Mutations in a minibinder modelled against a RelE/ParE family toxin

The starting design was a 92-residue helical minibinder that lay with its second helix, its fourth helix and a loop against a mostly helical face of the target, a type II toxin-antitoxin system RelE/ParE family toxin from Caulobacteraceae. All structures and binding outcomes described here were computed, and none was measured.

Target sequence: MRRLDITARARRDTAAALRDSLRNFGPVAVDRYILLIEQAYADLCADPERPGARPDPEISPDLRLYPLRLSRMRVPPEDRVGRPRHIVAFRFDGATVRIVRLLHDGMDLPRRLG

Starting design: MESALEKLKKLQEEAKGKSPEEKEKIADEISEVVFNMDESELTPELLNYYESKAKLSGISVRPSSILLKERILGALVASLRSGALMTDILNQ

Predicted starting complex, target first:
């Protein structure tokens, strides 16, 4: 299992996502969103090439994208986020998964990653 | 020399009675303090403070999380809302 490294920019993205969740849905939703993000990062550290963790060389040749929704069903049902909208942008090597961004799926990904 | 915990306590106190917009600005400052902490600043005292704020806000306490800083932030920011939300409900 690879080590997890979260960039400063990804931490700021996460903070924005959690504050949106709190503002729109309250503290229980914040808990559920954090659980989903933890599950997704654990899933990527276990297998950074898991189904749905896809390179997109047209956006960035060295990044992979992984929608949070693909880890949703690995969270216990009582703690699940209903429609998670964020996408993890990450890199990896033999030792480390590095989380670069946490992006909303309604964003223009080339602009946000470029 | 002001510790991360002292800064966080001051920001929480500053937020009392502030508008939601002003609280969002204070939440930005809290985020900066939390994400700039190193491991030496995650003291038992800071973790106790986090646990207290999480319990008041109804947020789970998970001090062994790989996203611990994010959980601390969530608890501290949620506690800024709790008092104001109750006040807003009662004043309607």
């Amino acid at each position: 299992m690879r080590r997890l490294d979260i960039t400063a920019r990804a931490r700021r993205d996460t903070a924005a996502a959690l504050r949106d969740s709190l503002r729109n849905f309250g503290p229980v939703a914040v808990d559920r969103y954090i659980l989903l993000i933890e599950q997704a990062y654990a899933d990527l550290c276990a297998d950074p090439e898991r189904p749905g963790a896809r390179p997109d060389p047209e956006i960035s040749p060295d990044l992979r994208l992984y929608p949070l929704r693909l880890s949703r069903m690995r969270v216990p049902p009582e703690d699940r986020v209903g429609r998670p909208r964020h996408i993890v942008a990450f890199r990896f090597d033999g030792a480390t998964v590095r989380i670069v961004r946490l992006l909303h799926d309604g964003m223009d990904l080339p602009r946000r990653l470029g | 020399m002001e510790s991360a915990l002292e800064k966080l306590k001051k920001l929480q106190e500053e937020a009392k009675g502030k508008s939601p917009e002003e609280k969002e600005k204070i939440a930005d400052e809290i985020s900066e303090v939390v994400f700039n902490m190193d491991e030496s600043e995650l003291t038992p005292e800071l973790l106790n403070y986090y646990e207290s704020k999480a319990k008041l806000s109804g947020i789970s306490v998970r001090p062994s999380s790989i996203l611990l800083k994010e959980r601390i932030l969530g608890a501290l920011v949620a506690s800024l809302r709790s008092g104001a939300l109750m006040t807003d409900i009662l004043n309607q």

On binder helix 2, E24 and D28 formed salt bridges with target R19, and E24 also paired with target R23. The binder loop ran past target P27, D31, I34, I37, E38 and Y41, while helix 4 met target residues including R11, T14, A15 and L22. Every mutation below was made in the binder, on the best design so far.

The first design combined F35L+L73I. On helix 2, F35 had rested against target R11 and A15, and on helix 4, L73 had also touched A15. The pair ranked higher than the starting design and was carried forward. L35 lay against target R11 and R12, I73 only grazed A15, and binder E32 gained a salt bridge with target R12. The smaller leucine may have let helix 2 settle closer to these arginines, although neither mutation was tested alone.

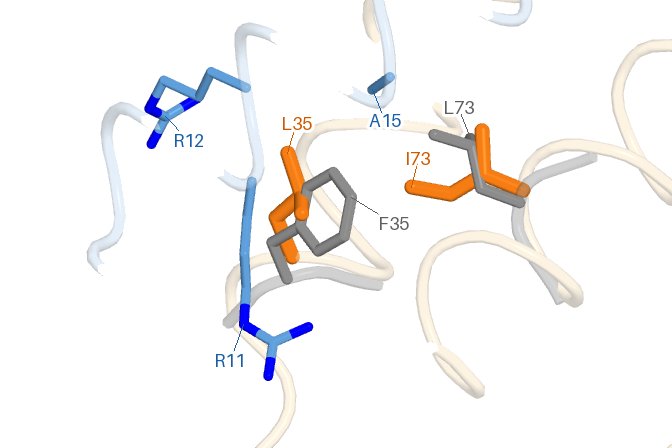
F35L+L73I beside target R11, R12 and A15, with old side chains in gray, new ones in orange and target residues in blue. Only one of the repeated predictions is pictured each time, with dashes for its possible hydrogen bonds; the text follows the consensus of the predictions, so the two can differ.

E70Q+R81W changed two helix 4 residues. E70 had formed a salt bridge with target R11 and touched T14, while R81 had lain against target L22, near the like charge of R23. This design was predicted to bind much more weakly. Q70 touched target T14 and L18 without the salt bridge, and W81 stayed on L22. Binder V77 gained contact with target L22, but the loop lost contacts with target P27, D31 and Y41. Removal of the negative charge was a plausible cause, though the tryptophan could have contributed.

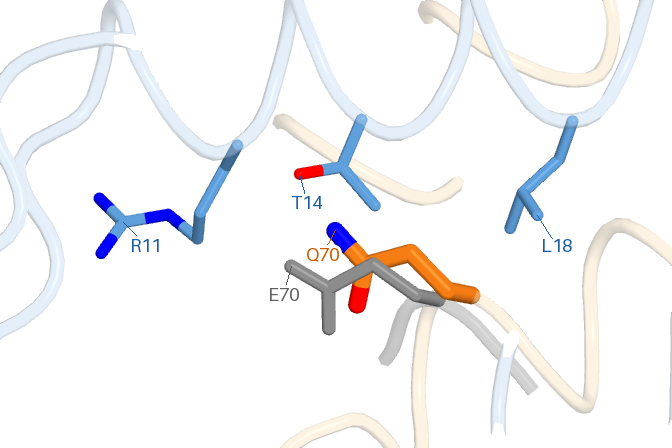
E70Q with target R11, T14 and L18.

K69D reversed the charge of a helix 4 lysine that had no persistent contact with the target. It ranked far lower, and the binder could not be placed reliably. The contacts did not explain why.

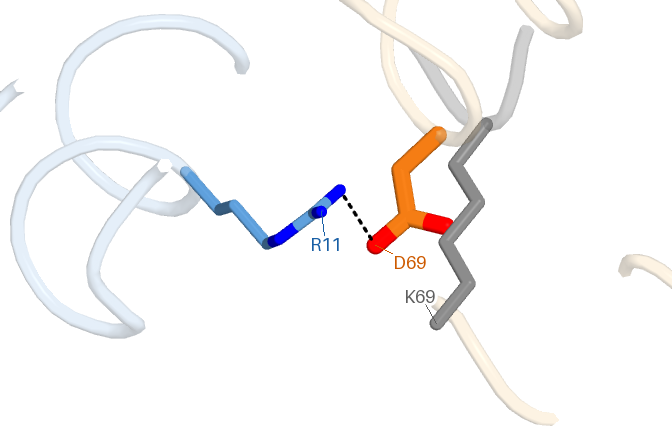
K69D with target R11.

In E70K, lysine replaced the glutamate that paired with target R11 and touched T14. The mutation was computed to be strongly unfavorable, leaving no dependable model of the complex. A positive side chain facing that arginine probably turned attraction into repulsion.

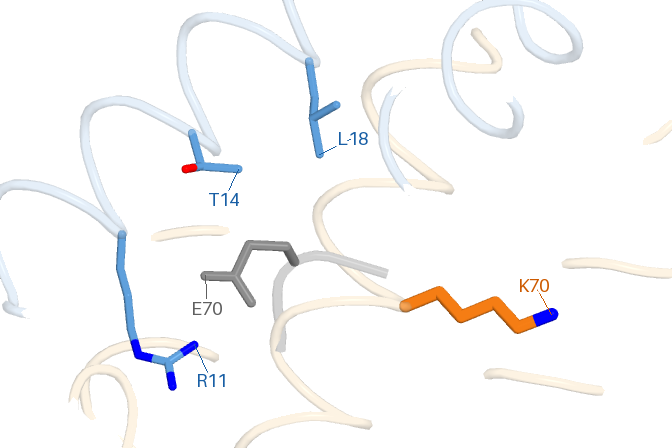
E70K laid onto the earlier design's pose, with target R11, T14 and L18.

E32D+E70Y altered two glutamates, the salt-bridge partners of target R12 and R11, respectively. The design ranked far below the best design so far, and its position on the target was uncertain. Aspartate keeps the charge with a shorter reach, whereas tyrosine removes it, so either pairing could have suffered.

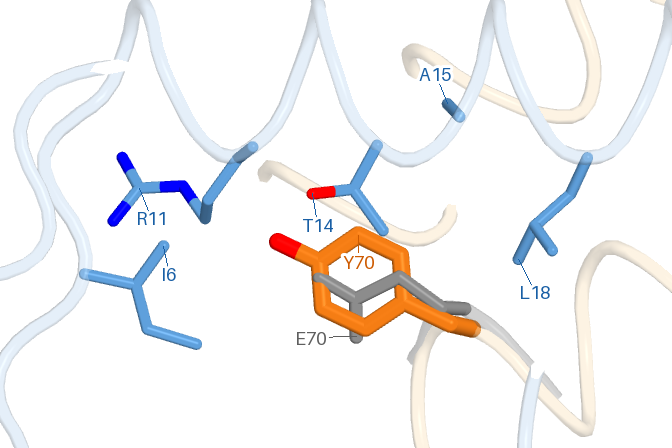
E70Y with target I6, R11, T14, A15 and L18.

S52A removed a hydroxyl from helix 3, at a position without lasting target contact. The ranking was essentially unchanged, and the mutation was not kept. The alanine likewise stayed out of the interface.

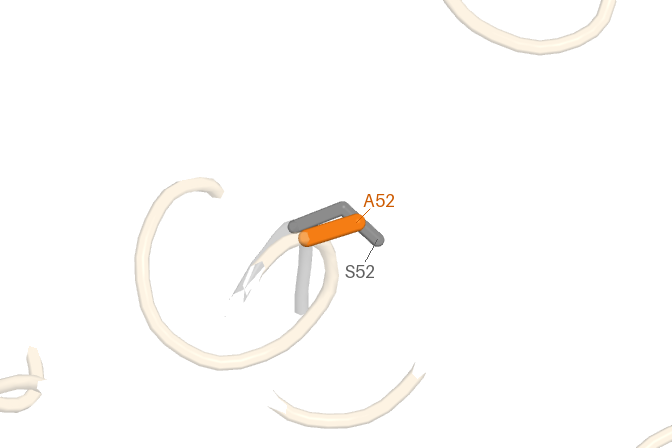
S52A, with no target residue close enough to be drawn.

E70R put arginine in place of the glutamate that met target R11 and T14. It was predicted to diminish binding sharply, and no trustworthy pose emerged. As with lysine, the likely reason was a lost salt bridge compounded by like charges side by side.

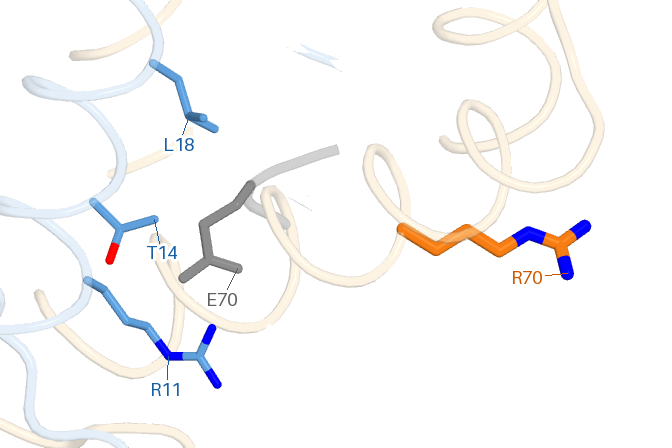
E70R laid onto the earlier design's pose, with target R11, T14 and L18.

L67D changed a loop leucine that had nestled among target I34, I37, E38 and Y41. Predicted binding was far weaker, with the arrangement of the complex unresolved. Aspartate presumably suited this patch poorly because it offers little nonpolar surface and would bring a negative charge near target E38.

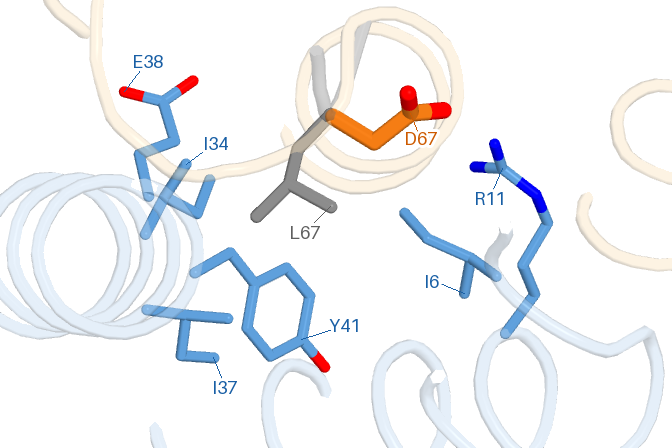
L67D laid onto the earlier design's pose, with target residues including I34, I37, E38 and Y41.

I73F+R81Y introduced two aromatic rings on helix 4, where I73 had grazed target A15 and R81 had touched target L22 close to R23. The design ranked about level with the best design so far and was set aside. F73 reached target A15 and L18, and Y81 remained against L22. The added contact brought no evident gain, although opposing effects of the two mutations could not be excluded.

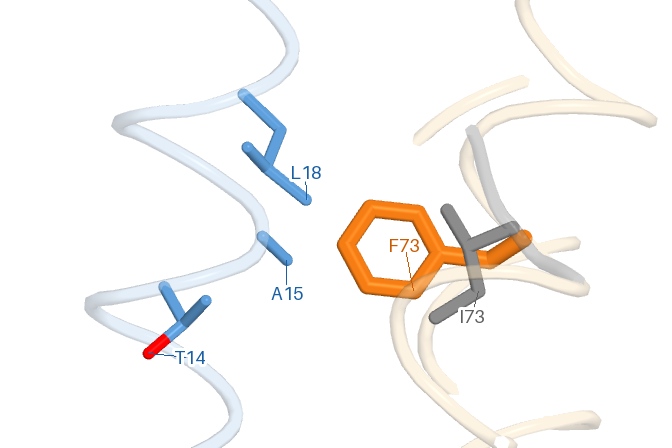
I73F with target T14, A15 and L18.

L67S+R81L replaced both the leucine lying on target I34, I37, E38 and Y41 and the arginine lying on target L22. Together the mutations were computed to be highly unfavorable. No reliable pose was available to show new contacts, but lost nonpolar packing in the loop was one likely factor.

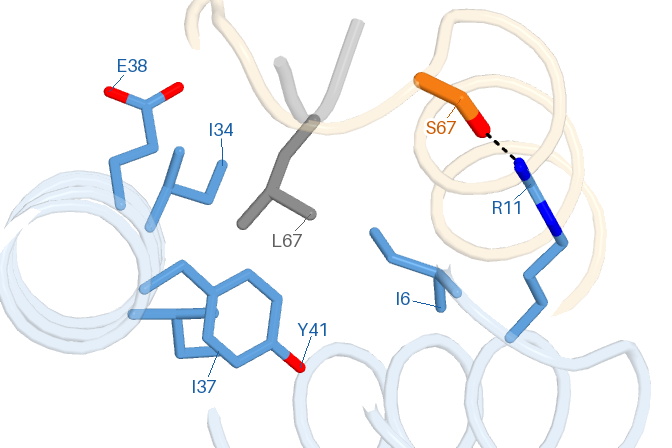
L67S from L67S+R81L, with target residues including I34, I37, E38 and Y41.

L67S was then made alone, replacing the same leucine among target I34, I37, E38 and Y41. It ranked lower, though by less than the double mutant. S67 touched and hydrogen-bonded to target E38 but no longer reached the hydrophobic residues, suggesting that a polar bond could not make up for leucine's packing. The comparison also implied that R81L had added to the earlier loss, at least alongside this serine.

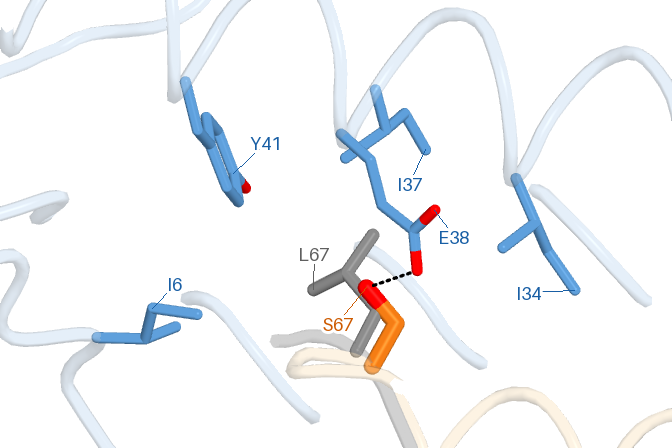
L67S with target I6, I34, I37, E38 and Y41.

G74M added a long side chain to helix 4, where glycine had made no consistent target contact. The mutation was predicted to boost binding greatly, and this became the best design so far. M74 fitted against target L18, R19, L22 and V30. In the binder loop, I59 gained contact with target V30, and I66 with target Y41. The flexible, nonpolar methionine appeared to fill a largely hydrophobic space that glycine had left empty, and it may also have steadied the helix.

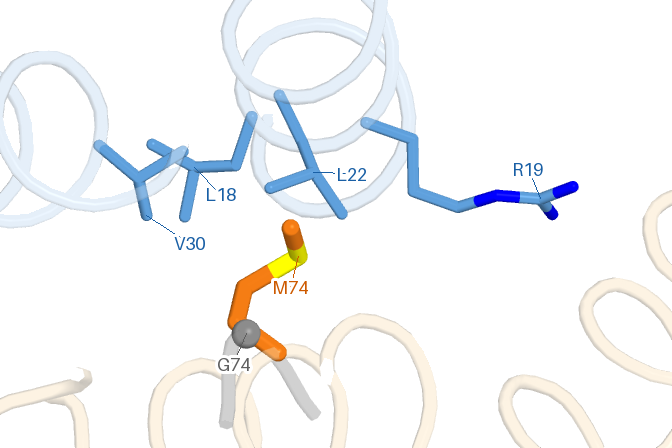
G74M with target L18, R19, L22 and V30.

With M74 in place, E70Y was tested alone, exchanging the glutamate that bridged to target R11 and touched T14. The design ranked far lower. Y70 lay against target R11, T14 and L18, but the salt bridge was gone, and the loop lost contacts with target V30 and Y41. Binder R81 gained a hydrogen bond to the backbone of target R19 while approaching the positive charges of R19 and R23. Together with the other replacements at position 70, this suggested that packing could not substitute for the negative charge.

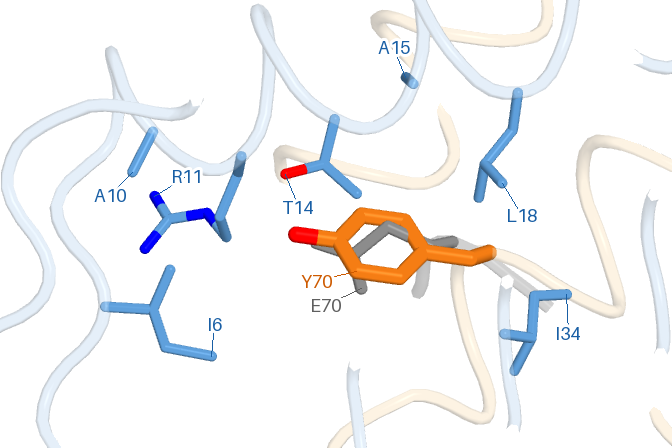
E70Y with target residues including R11, T14, A15 and L18.

E13K+K16E swapped charges on helix 1 and the following loop, where neither residue had engaged the target. The swap was computed to be about neutral and was not retained. Both new side chains also remained clear of the target, which probably accounted for the result.

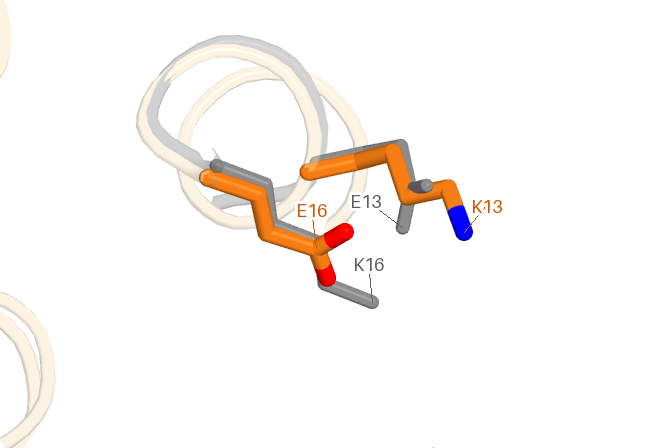
E13K+K16E, with no target residue near enough to be drawn.

Q12L+I66V changed a helix 1 glutamine outside the interface and a loop isoleucine that touched target L4, E38 and Y41. Predicted binding stayed much the same, and the best design so far was kept. Binder L12 made no regular contact. V66 retained packing only with target L4 but added a backbone hydrogen bond to target R11, and binder R62 formed a salt bridge with target E38. These polar gains may have offset the reduced packing.

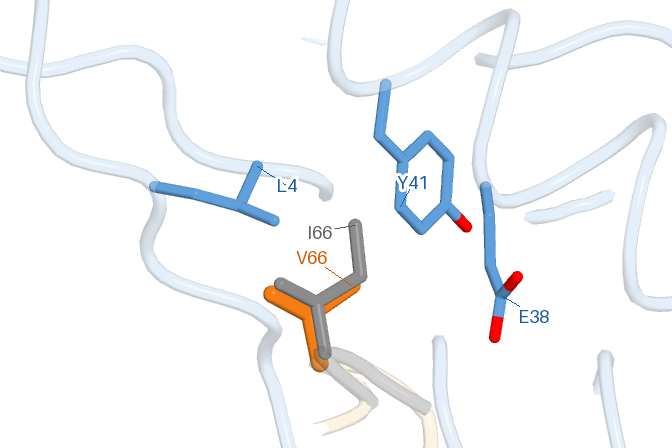
I66V with target L4, E38 and Y41.

K69D+M74F replaced a lysine that now brushed target R11 and the methionine seated among target L18, R19, L22 and V30. The design was predicted to bind far more weakly. D69 still scarcely reached R11, but the binder shifted, F74 lay against target P27 and V30, and the loop lost contacts with target P27, V30 and Y41. The rigid ring may have fitted the methionine's site poorly. However, K69D alone had already ranked far lower in an earlier design, so the loss could not be assigned to phenylalanine.

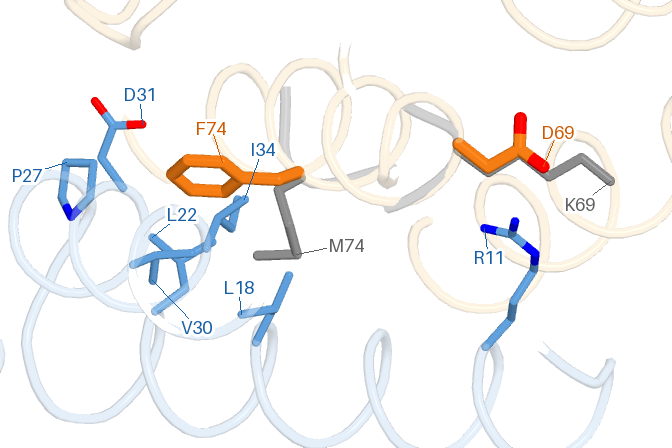
K69D+M74F with target residues including R11, L18, L22, P27 and V30.

The best design overall carried F35L+L73I+G74M. It ranked far higher than the starting design, and its interface was predicted with confidence.

Final design: MESALEKLKKLQEEAKGKSPEEKEKIADEISEVVLNMDESELTPELLNYYESKAKLSGISVRPSSILLKERIIMALVASLRSGALMTDILNQ

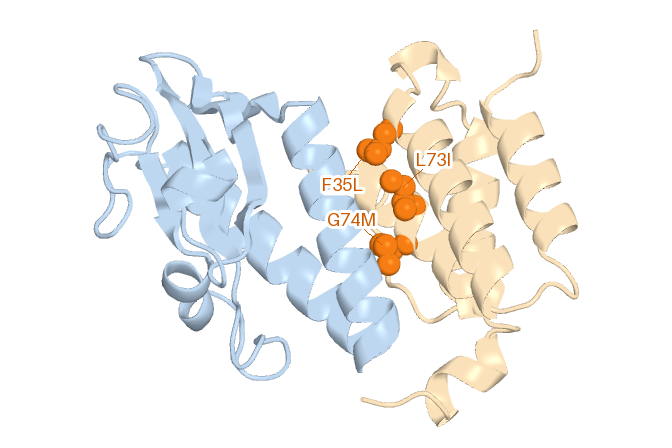
The whole final complex, with the target in pale blue, the binder in pale orange and the side chains of F35L+L73I+G74M as orange spheres.

Taken together, the predictions favored a binder that met the target's arginines with acidic side chains and covered its hydrophobic patches with aliphatic ones. The clearest preferences were for methionine at binder position 74 against target L18, R19, L22 and V30, glutamate at 70 opposite target R11, and leucine at 67 against target I37, E38 and Y41. Binder L35 and I73 were supported only as a pair. The final model also contained salt bridges from binder E24 and D28 to target R19, binder E32 to target R12 and binder R71 to target E38, and hydrogen bonds from binder S60 and S65 to target D31 and E38, respectively, although none of these was tested in isolation. The predictions disfavored neutral or positive replacements at binder position 70, small polar or acidic residues at 67, and aspartate at 69, while the mutations away from the interface offered no computed benefit.